# Nanobody mutations at the helical face of an HPt domain

The nanobody covered a largely helical surface of an HPt domain-containing protein from Gammaproteobacteria, where exposed nonpolar side chains lay among charged ones. All structures and binding effects described here came from computation rather than measurement.

Target sequence: MNAVMKVIDKDLALQRAGGNAQLAAELFTMLLRELPQQRAGIEAALAAGDYPALQHLVHKLNGSATYCGVPALKAAADSLESALKRGETGVAVSGVATIVEEIERVLRQAA

Starting nanobody: QVQLVESGGGLVQPGRSLRLSCAASGYTVSQFEMAWYRQAPGKQRELVASIYPSGSTDYADSVKGRFTISRDNGKNTVYLQMNSLKPEDTAVYYCNVAGFSYWGQGTQVTVSS

Folding the sequences together gives this model.
């Protein structure tokens, strides 16, 4: 009943790469390489209360996650970006916590 | 292998135009968000323009009405048409796929009298 979004969805990744399996793998590798730095940057922006920087970093993550078959991470990034665009900074702590958790799940499951 | 190569930069006088090109290989540019960023000396890299798979575009406020992002799917190439150039547009310009931190050498644009 409660369908849990996949952490990694290889069929989605293939679809986003236009059916090109090697491209799908390359994009996923690029994402894995970036995620530790993106997590650190997002955490630092939250700690500084720098919501414009936070919104920029979450937007960037939301964009790259779109193409890599990481639906749970994509959903978390999209949710926080939407809230920040509306000026709802009160959800930033919980939204970042969710993004950090989903980044860690991707990194752990890819290892 | 995902690759992108920027070209078309140069030294021009204020008010003139340049057209930048981004030749892509390893992927089809129409399937991804493609973007131009720029970085002036001592400043952070900033988004200039985006084109989405739908064909929709977005621009930084500082370039709206002067710059146009486009693509030619037959050549797998993205363009930035830059009109009415100002000294403030001086920067290295980078093409980008889908927000990834994958950057080439870029192409220098210098606007100076």
């Amino acid at each position: 009943m409660n369908a849990v979004m996949k952490v990694i969805d290889k069929d989605l990744a293939l679809q986003r790469a236009g059916g090109n399996a090697q491209l799908a793998a390359e994009l996923f590798t690029m994402l894995l390489r970036e995620l530790p730095q993106q997590r650190a940057g997002i955490e630092a922006a939250l700690a500084a209360g720098d919501y414009p920087a936070l919104q920029h970093l979450v937007h960037k993550l939301n964009g790259s996650a779109t193409y890599c078959g990481v639906p749970a991470l994509k959903a978390a990034a999209d949710s926080l970006e939407s809230a920040l665009k509306r000026g709802e900074t009160g959800v930033a702590v919980s939204g970042v916590a969710t993004i950090v958790e989903e980044i860690e799940r991707v990194l752990r499951q890819a290892a | 292998q995902v690759q992108l190569v920027e070209s078309g930069g140069g030294l021009v006088q204020p008010g003139r135009s340049l057209r930048l090109s981004c030749a892509a290989s390893g992927y089809t540019v129409s399937q991804f968000e493609m973007a131009w960023y720029r970085q002036a000396p001592g400043k952070q890299r900033e988004l200039v323009a985006s084109i989405y798979p739908s064909g929709s575009t977005d621009y930084a406020d500082s370039v709206k009405g002067r710059f146009t992002i486009s693509r030619d799917n037959g050549k797998n190439t993205v363009y930035l048409q830059m009109n009415s150039l100002k000294p403030e547009d001086t920067a290295v310009y980078y093409c980008n796929v889908a927000g990834f931190s994958y950057w080439g050498q870029g192409t220098q644009v210098t606007v100076s009298s």

Residues were numbered sequentially along each chain, not by an antibody scheme. Initially, the binder's CDR1 lay against target Leu23, Leu27 and Tyr67, while CDR3 reached Met30, Glu34, Lys60 and Ser64. Each mutant was made from, and compared with, the current lead, beginning with this design.

## 1. Phe100Asp and Tyr102Trp

Phe100Asp with Tyr102Trp gave a large predicted loss. In CDR3, Phe100 had rested against target Leu27, Met30, Leu31, Glu34, Ser64 and Cys68, and Tyr102 against Met30. The mutant could not be placed reliably. A carboxylate probably suited this largely nonpolar patch beside Glu34 poorly, although the tryptophan may have contributed.

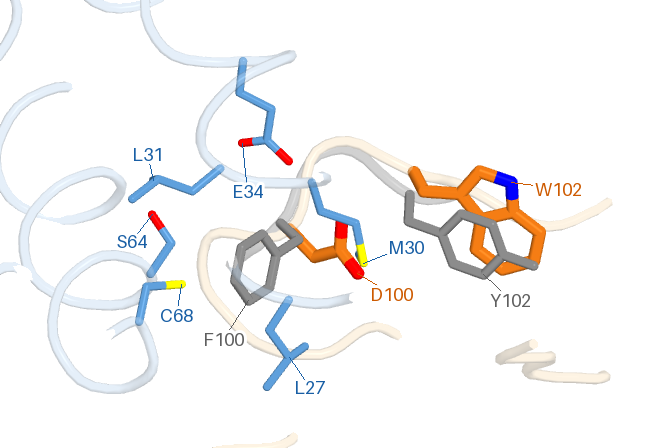
Phe100Asp and Tyr102Trp are overlaid on the earlier pose near target Leu27, Met30 and Glu34, with old side chains gray, new ones orange and target residues blue. Each close-up shows one of several predicted models, with close polar atoms joined by dashes; the discussion ignores those that don't recur across predictions.

## 2. Phe32Val and Ser101Thr

Together, Phe32Val and Ser101Thr were predicted to impair binding severely. Phe32 in CDR1 had touched target Leu23, Leu27 and Tyr67, while Ser101 in CDR3 had hydrogen-bonded to Glu34 and Lys60. Both replacements branch close to the backbone and may have fitted badly, but no dependable pose emerged.

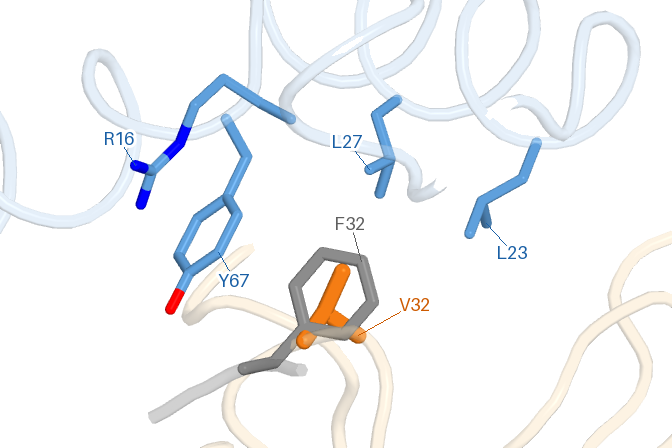
Phe32Val is shown near target Leu23, Leu27 and Tyr67.

## 3. Glu33Ile

Glu33Ile in CDR1 made a much poorer predicted binder, with no clear binding mode. Glu33 had hydrogen-bonded to target Tyr67 through its backbone, which isoleucine also has, so that contact alone did not explain the result.

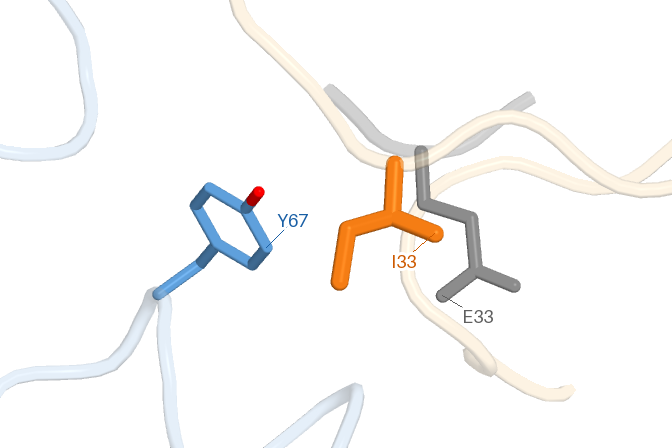
Glu33Ile is shown beside target Tyr67.

## 4. Tyr27Ser and Ala98Asn

The Tyr27Ser and Ala98Asn pair was computed to be unfavorable. Tyr27 in CDR1 had covered target Leu23; Ala98 in CDR3 had touched Tyr67 and formed a backbone-to-backbone hydrogen bond with Ser64. The new pose was uncertain, but either polar replacement could have weakened nonpolar packing.

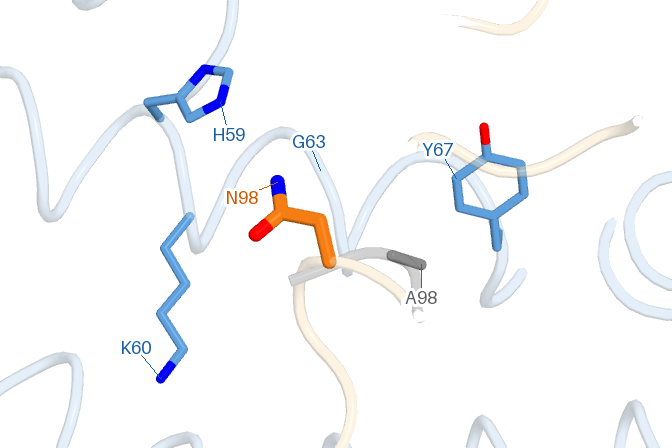
Ala98Asn is shown near target Lys60, Gly63 and Tyr67.

## 5. Phe32Val and Phe100Met

Combining Phe32Val with Phe100Met produced a steep predicted loss and no trustworthy pose. Both rings had adjoined target Leu27. The replacements were still hydrophobic, suggesting that size or shape also mattered at one or both positions.

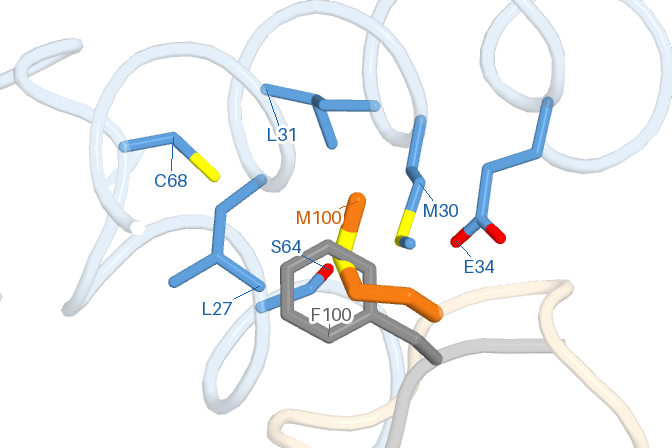
Phe100Met is shown among target Leu27, Met30, Leu31 and Glu34.

## 6. Gln31Leu and Tyr102Ser

Gln31Leu with Tyr102Ser was predicted to improve binding, and became the current lead. In CDR1, leucine only grazed target Ala17, Gly18 and Tyr67, as glutamine had. Ser102 traded tyrosine's packing on target Met30 for glancing contact with Met30, Arg33 and Glu34. Binder Ala98 also lost its packing on Tyr67, and Phe100 on target Leu31. These contacts offered no evident reason for the gain.

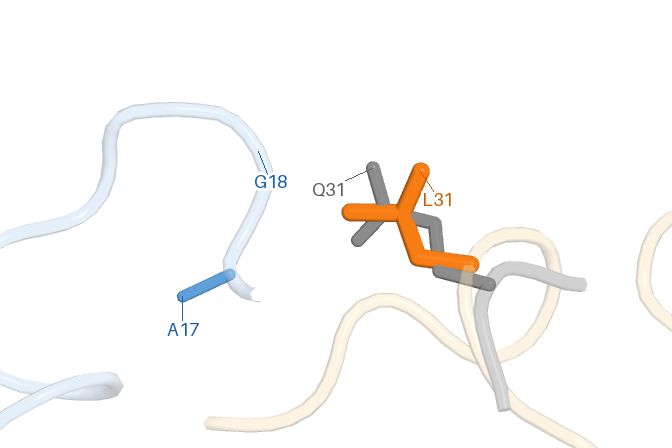
Gln31Leu is shown beside target Ala17 and Gly18.

## 7. Gly26Ile and Phe32Ile

The CDR1 mutations Gly26Ile and Phe32Ile yielded a poorer predicted binder. Like glycine, Ile26 skimmed target Leu23, now also brushing Asn20. Ile32 kept contact with Tyr67 but not Leu23 or Leu27. Binder Val2, Tyr27 and Ala98 gained packing on target Met30, Leu27 and Tyr67, respectively, while Phe100 left Leu27. Losing glycine's flexibility or branching near the backbone may have strained the loop.

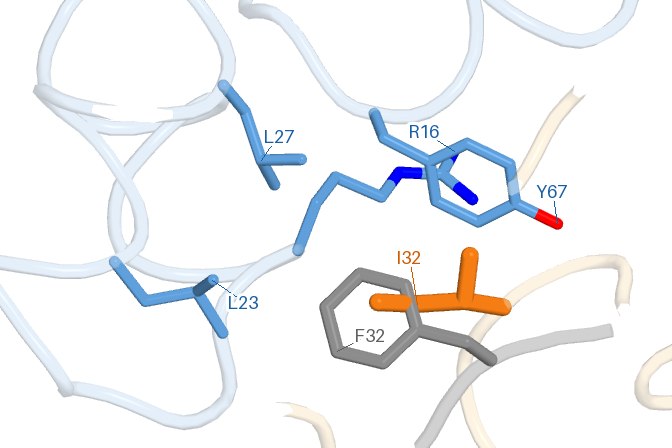
Phe32Ile is shown near target Leu23, Leu27 and Tyr67.

## 8. Pro53Glu and Gly99Ser

A predicted gain followed Pro53Glu and Gly99Ser, and both were carried forward. Pro53 in CDR2 had made no persistent contact, whereas Glu53 formed a salt bridge with target Arg16 and both hydrogen-bonded to and lay against Tyr67. In CDR3, Ser99 replaced glycine's faint contacts with packing and a backbone hydrogen bond to target Lys60. Binder Ala98 again engaged Ser64 and Tyr67, and Phe100 regained target Leu31. Charge pairing and a better-seated CDR3 were both plausible contributors.

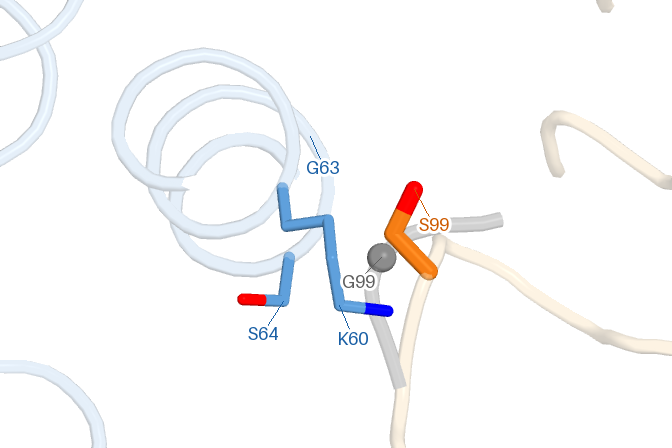
Gly99Ser is shown near target Lys60, Gly63 and Ser64.

## 9. Tyr27Arg and Ala98Ser

Tyr27Arg plus Ala98Ser was computed to be strongly unfavorable. The original residues had rested on target Leu23 and Tyr67, respectively, and the mutant's placement was unresolved. A charge or a hydroxyl may have been costly at these nonpolar contacts.

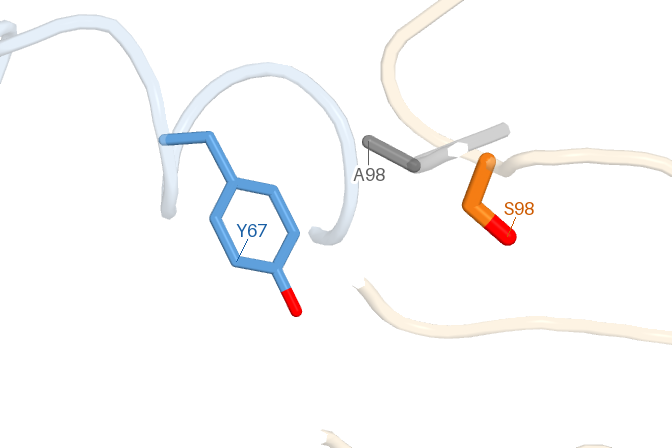
Ala98Ser is shown beside target Tyr67.

## 10. Phe32Leu

On its own, Phe32Leu made a better predicted binder and became the current lead. Leucine retained target Tyr67 but gave up Leu23 and Leu27. Binder Tyr27 shifted from Leu23 onto Leu27 and Met30, binder Leu31 settled against Ala17, and Phe100 lost Leu27 and Cys68. The smaller side chain perhaps let CDR1 repack, without the branching near the backbone of valine or isoleucine.

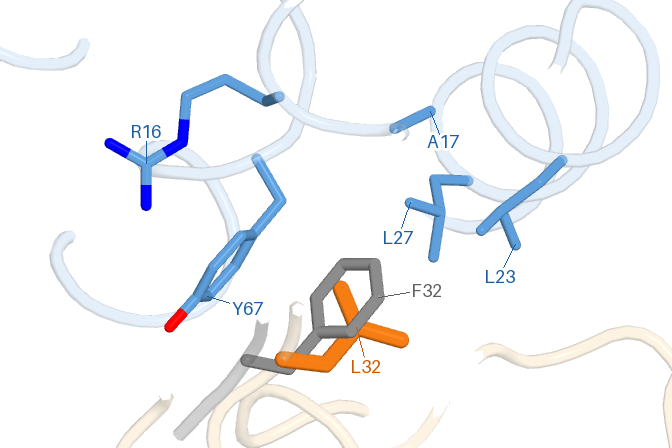
Phe32Leu is shown near target Ala17, Leu23, Leu27 and Tyr67.

## 11. Glu53Tyr and Phe100Leu

Glu53Tyr and Phe100Leu together caused a major predicted loss, leaving no credible pose. Tyrosine could not reproduce glutamate's salt bridge with target Arg16, and leucine lacked the ring that had spanned target Met30, Leu31, Glu34 and Ser64. Either could have been responsible.

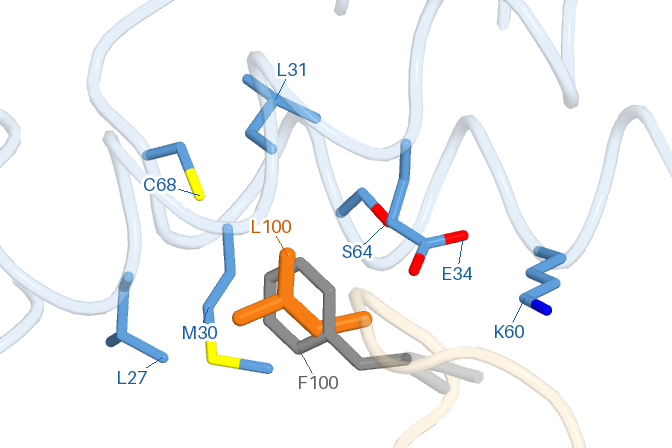
Phe100Leu is shown among target Met30, Leu31, Glu34 and Ser64.

## 12. Tyr27Gln and Ser101Ala

Tyr27Gln with Ser101Ala was predicted to impair binding greatly. Gln27 exchanged tyrosine's packing on target Leu27 and Met30 for contact with Leu23 and a hydrogen bond to Glu26. Ala101 kept the backbone bond to target Glu34 but, lacking a hydroxyl, lost the bond to Lys60. Binder Glu53 also stopped packing on Tyr67. New contacts from binder Val2, Leu32 and Ser99 apparently did not compensate.

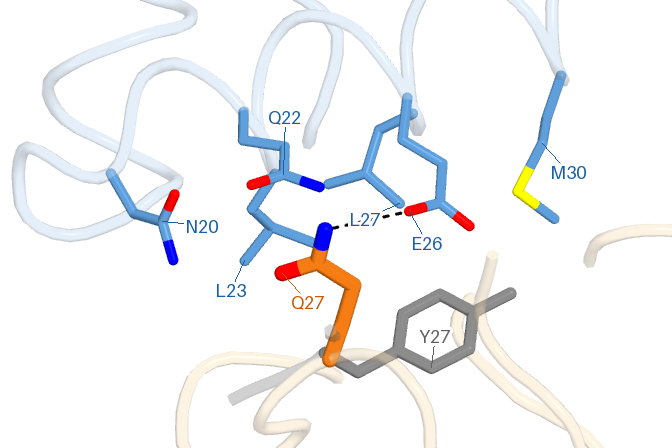
Tyr27Gln is shown near target Leu23, Glu26, Leu27 and Met30.

## 13. Leu32Phe and Ala98Ile

The reversion Leu32Phe, paired with Ala98Ile, gave a far poorer predicted binder. Phe32 recovered target Leu23 and Leu27, but the CDR1 packing gained in mutant 10 disappeared. Ile98 lost alanine's contacts with target Ser64 and Tyr67, perhaps because its bulk held the backbone away. Reverting position 32 probably accounted for part of the loss.

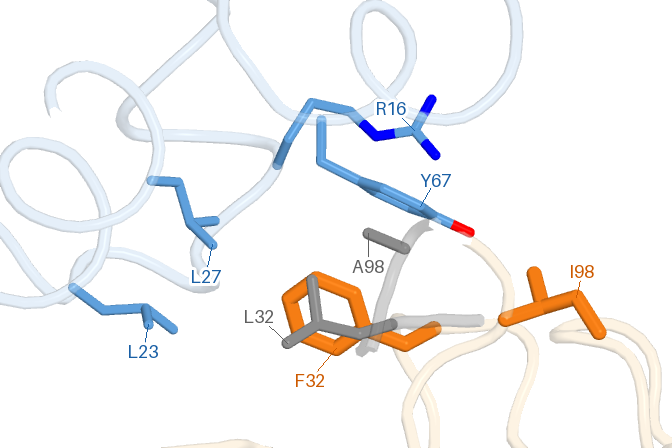
Leu32Phe and Ala98Ile are shown with target Leu23, Leu27 and Tyr67.

## 14. Leu31Ile and Glu53Arg

Leu31Ile with Glu53Arg was computed to be highly unfavorable. Ile31 preserved the contact with target Ala17. Arg53 hydrogen-bonded to the backbone of target Arg16, but replaced the salt bridge with neighboring positive charges and lost Tyr67. Binder Tyr27 also slid back to Leu23. Charge reversal was the likelier cause, though it was not tested alone.

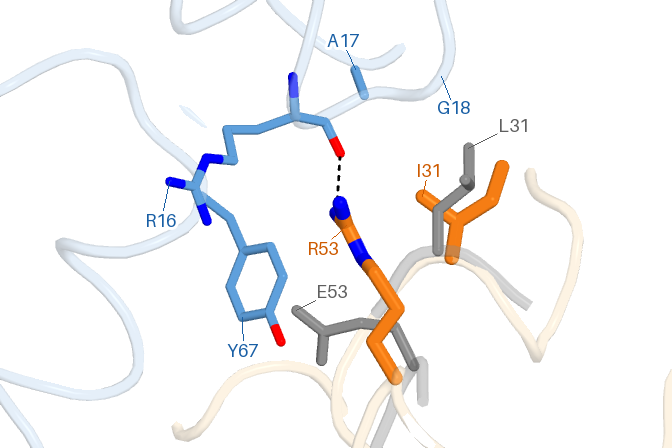
Leu31Ile and Glu53Arg are shown near target Arg16, Ala17 and Tyr67.

## 15. Ala98Leu and Ser101Asn

Ala98Leu and Ser101Asn brought a large predicted loss. Leu98 still touched target Tyr67 but lost the backbone bond to Ser64, while Asn101 held Glu34 but not Lys60. Binder Glu33 also disengaged from Tyr67. The larger side chains may have kept CDR3 from lying close to the helix.

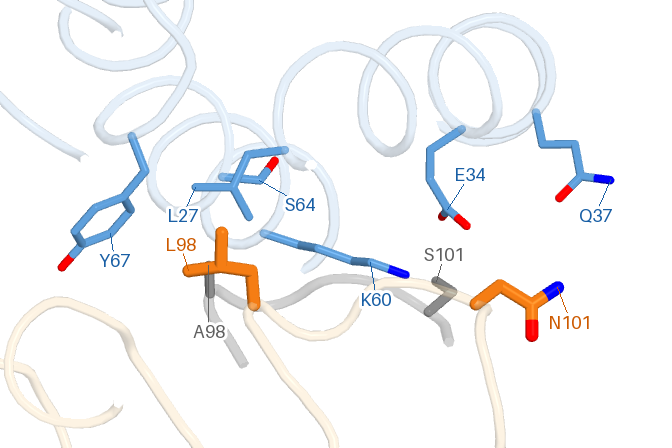
Ala98Leu and Ser101Asn are shown near target Glu34, Lys60, Ser64 and Tyr67.

## 16. Phe100Tyr

Phe100Tyr alone was predicted to impair binding sharply, and its pose was indeterminate. Phenylalanine had nestled against target Met30, Leu31, Glu34 and Ser64. Only a hydroxyl was added, suggesting that this site lacked room or a bonding partner for it.

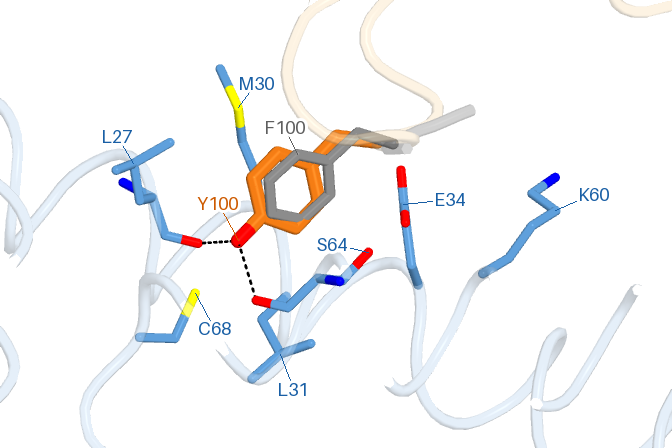
Phe100Tyr is shown among target Met30, Leu31, Glu34 and Ser64.

## The final design and the target's preferences

The best design was mutant 10, carrying Gln31Leu, Phe32Leu, Pro53Glu, Gly99Ser and Tyr102Ser. It was a far better predicted binder than the start, with a confidently modelled interface.

Final nanobody: QVQLVESGGGLVQPGRSLRLSCAASGYTVSLLEMAWYRQAPGKQRELVASIYESGSTDYADSVKGRFTISRDNGKNTVYLQMNSLKPEDTAVYYCNVASFSSWGQGTQVTVSS

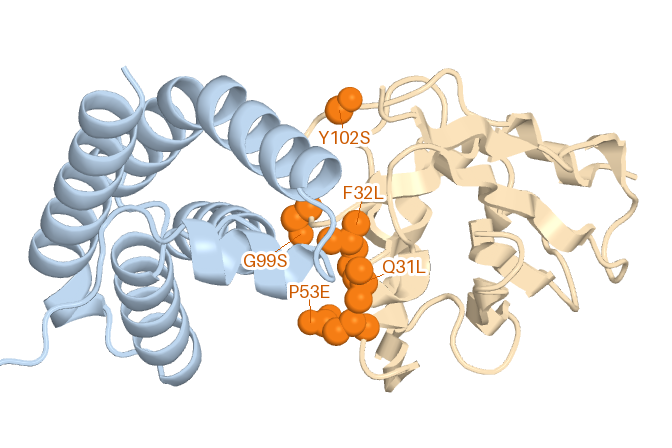
The final complex is shown with the target pale blue, the binder pale orange and side chains differing from the start as orange spheres.

The predictions favored phenylalanine at binder position 100, against target Met30 and Leu31, with small CDR3 neighbors: Ala98 bonding to the Ser64 backbone, Ser99 to Lys60, and Ser101 to Glu34 and Lys60. They also favored an acid at binder position 53 facing Arg16, leucine at 32 and glutamate at 33 beside Tyr67, and tyrosine at 27 over target Leu27 and Met30.

The clearest substitutions to avoid were tyrosine at binder position 100 and isoleucine at 33, each tested alone. Paired mutations argued less directly against other replacements at 100, a positive charge at 53, loss of the ring at 27, valine or isoleucine at 32, and anything larger than alanine at 98 or other than serine at 101.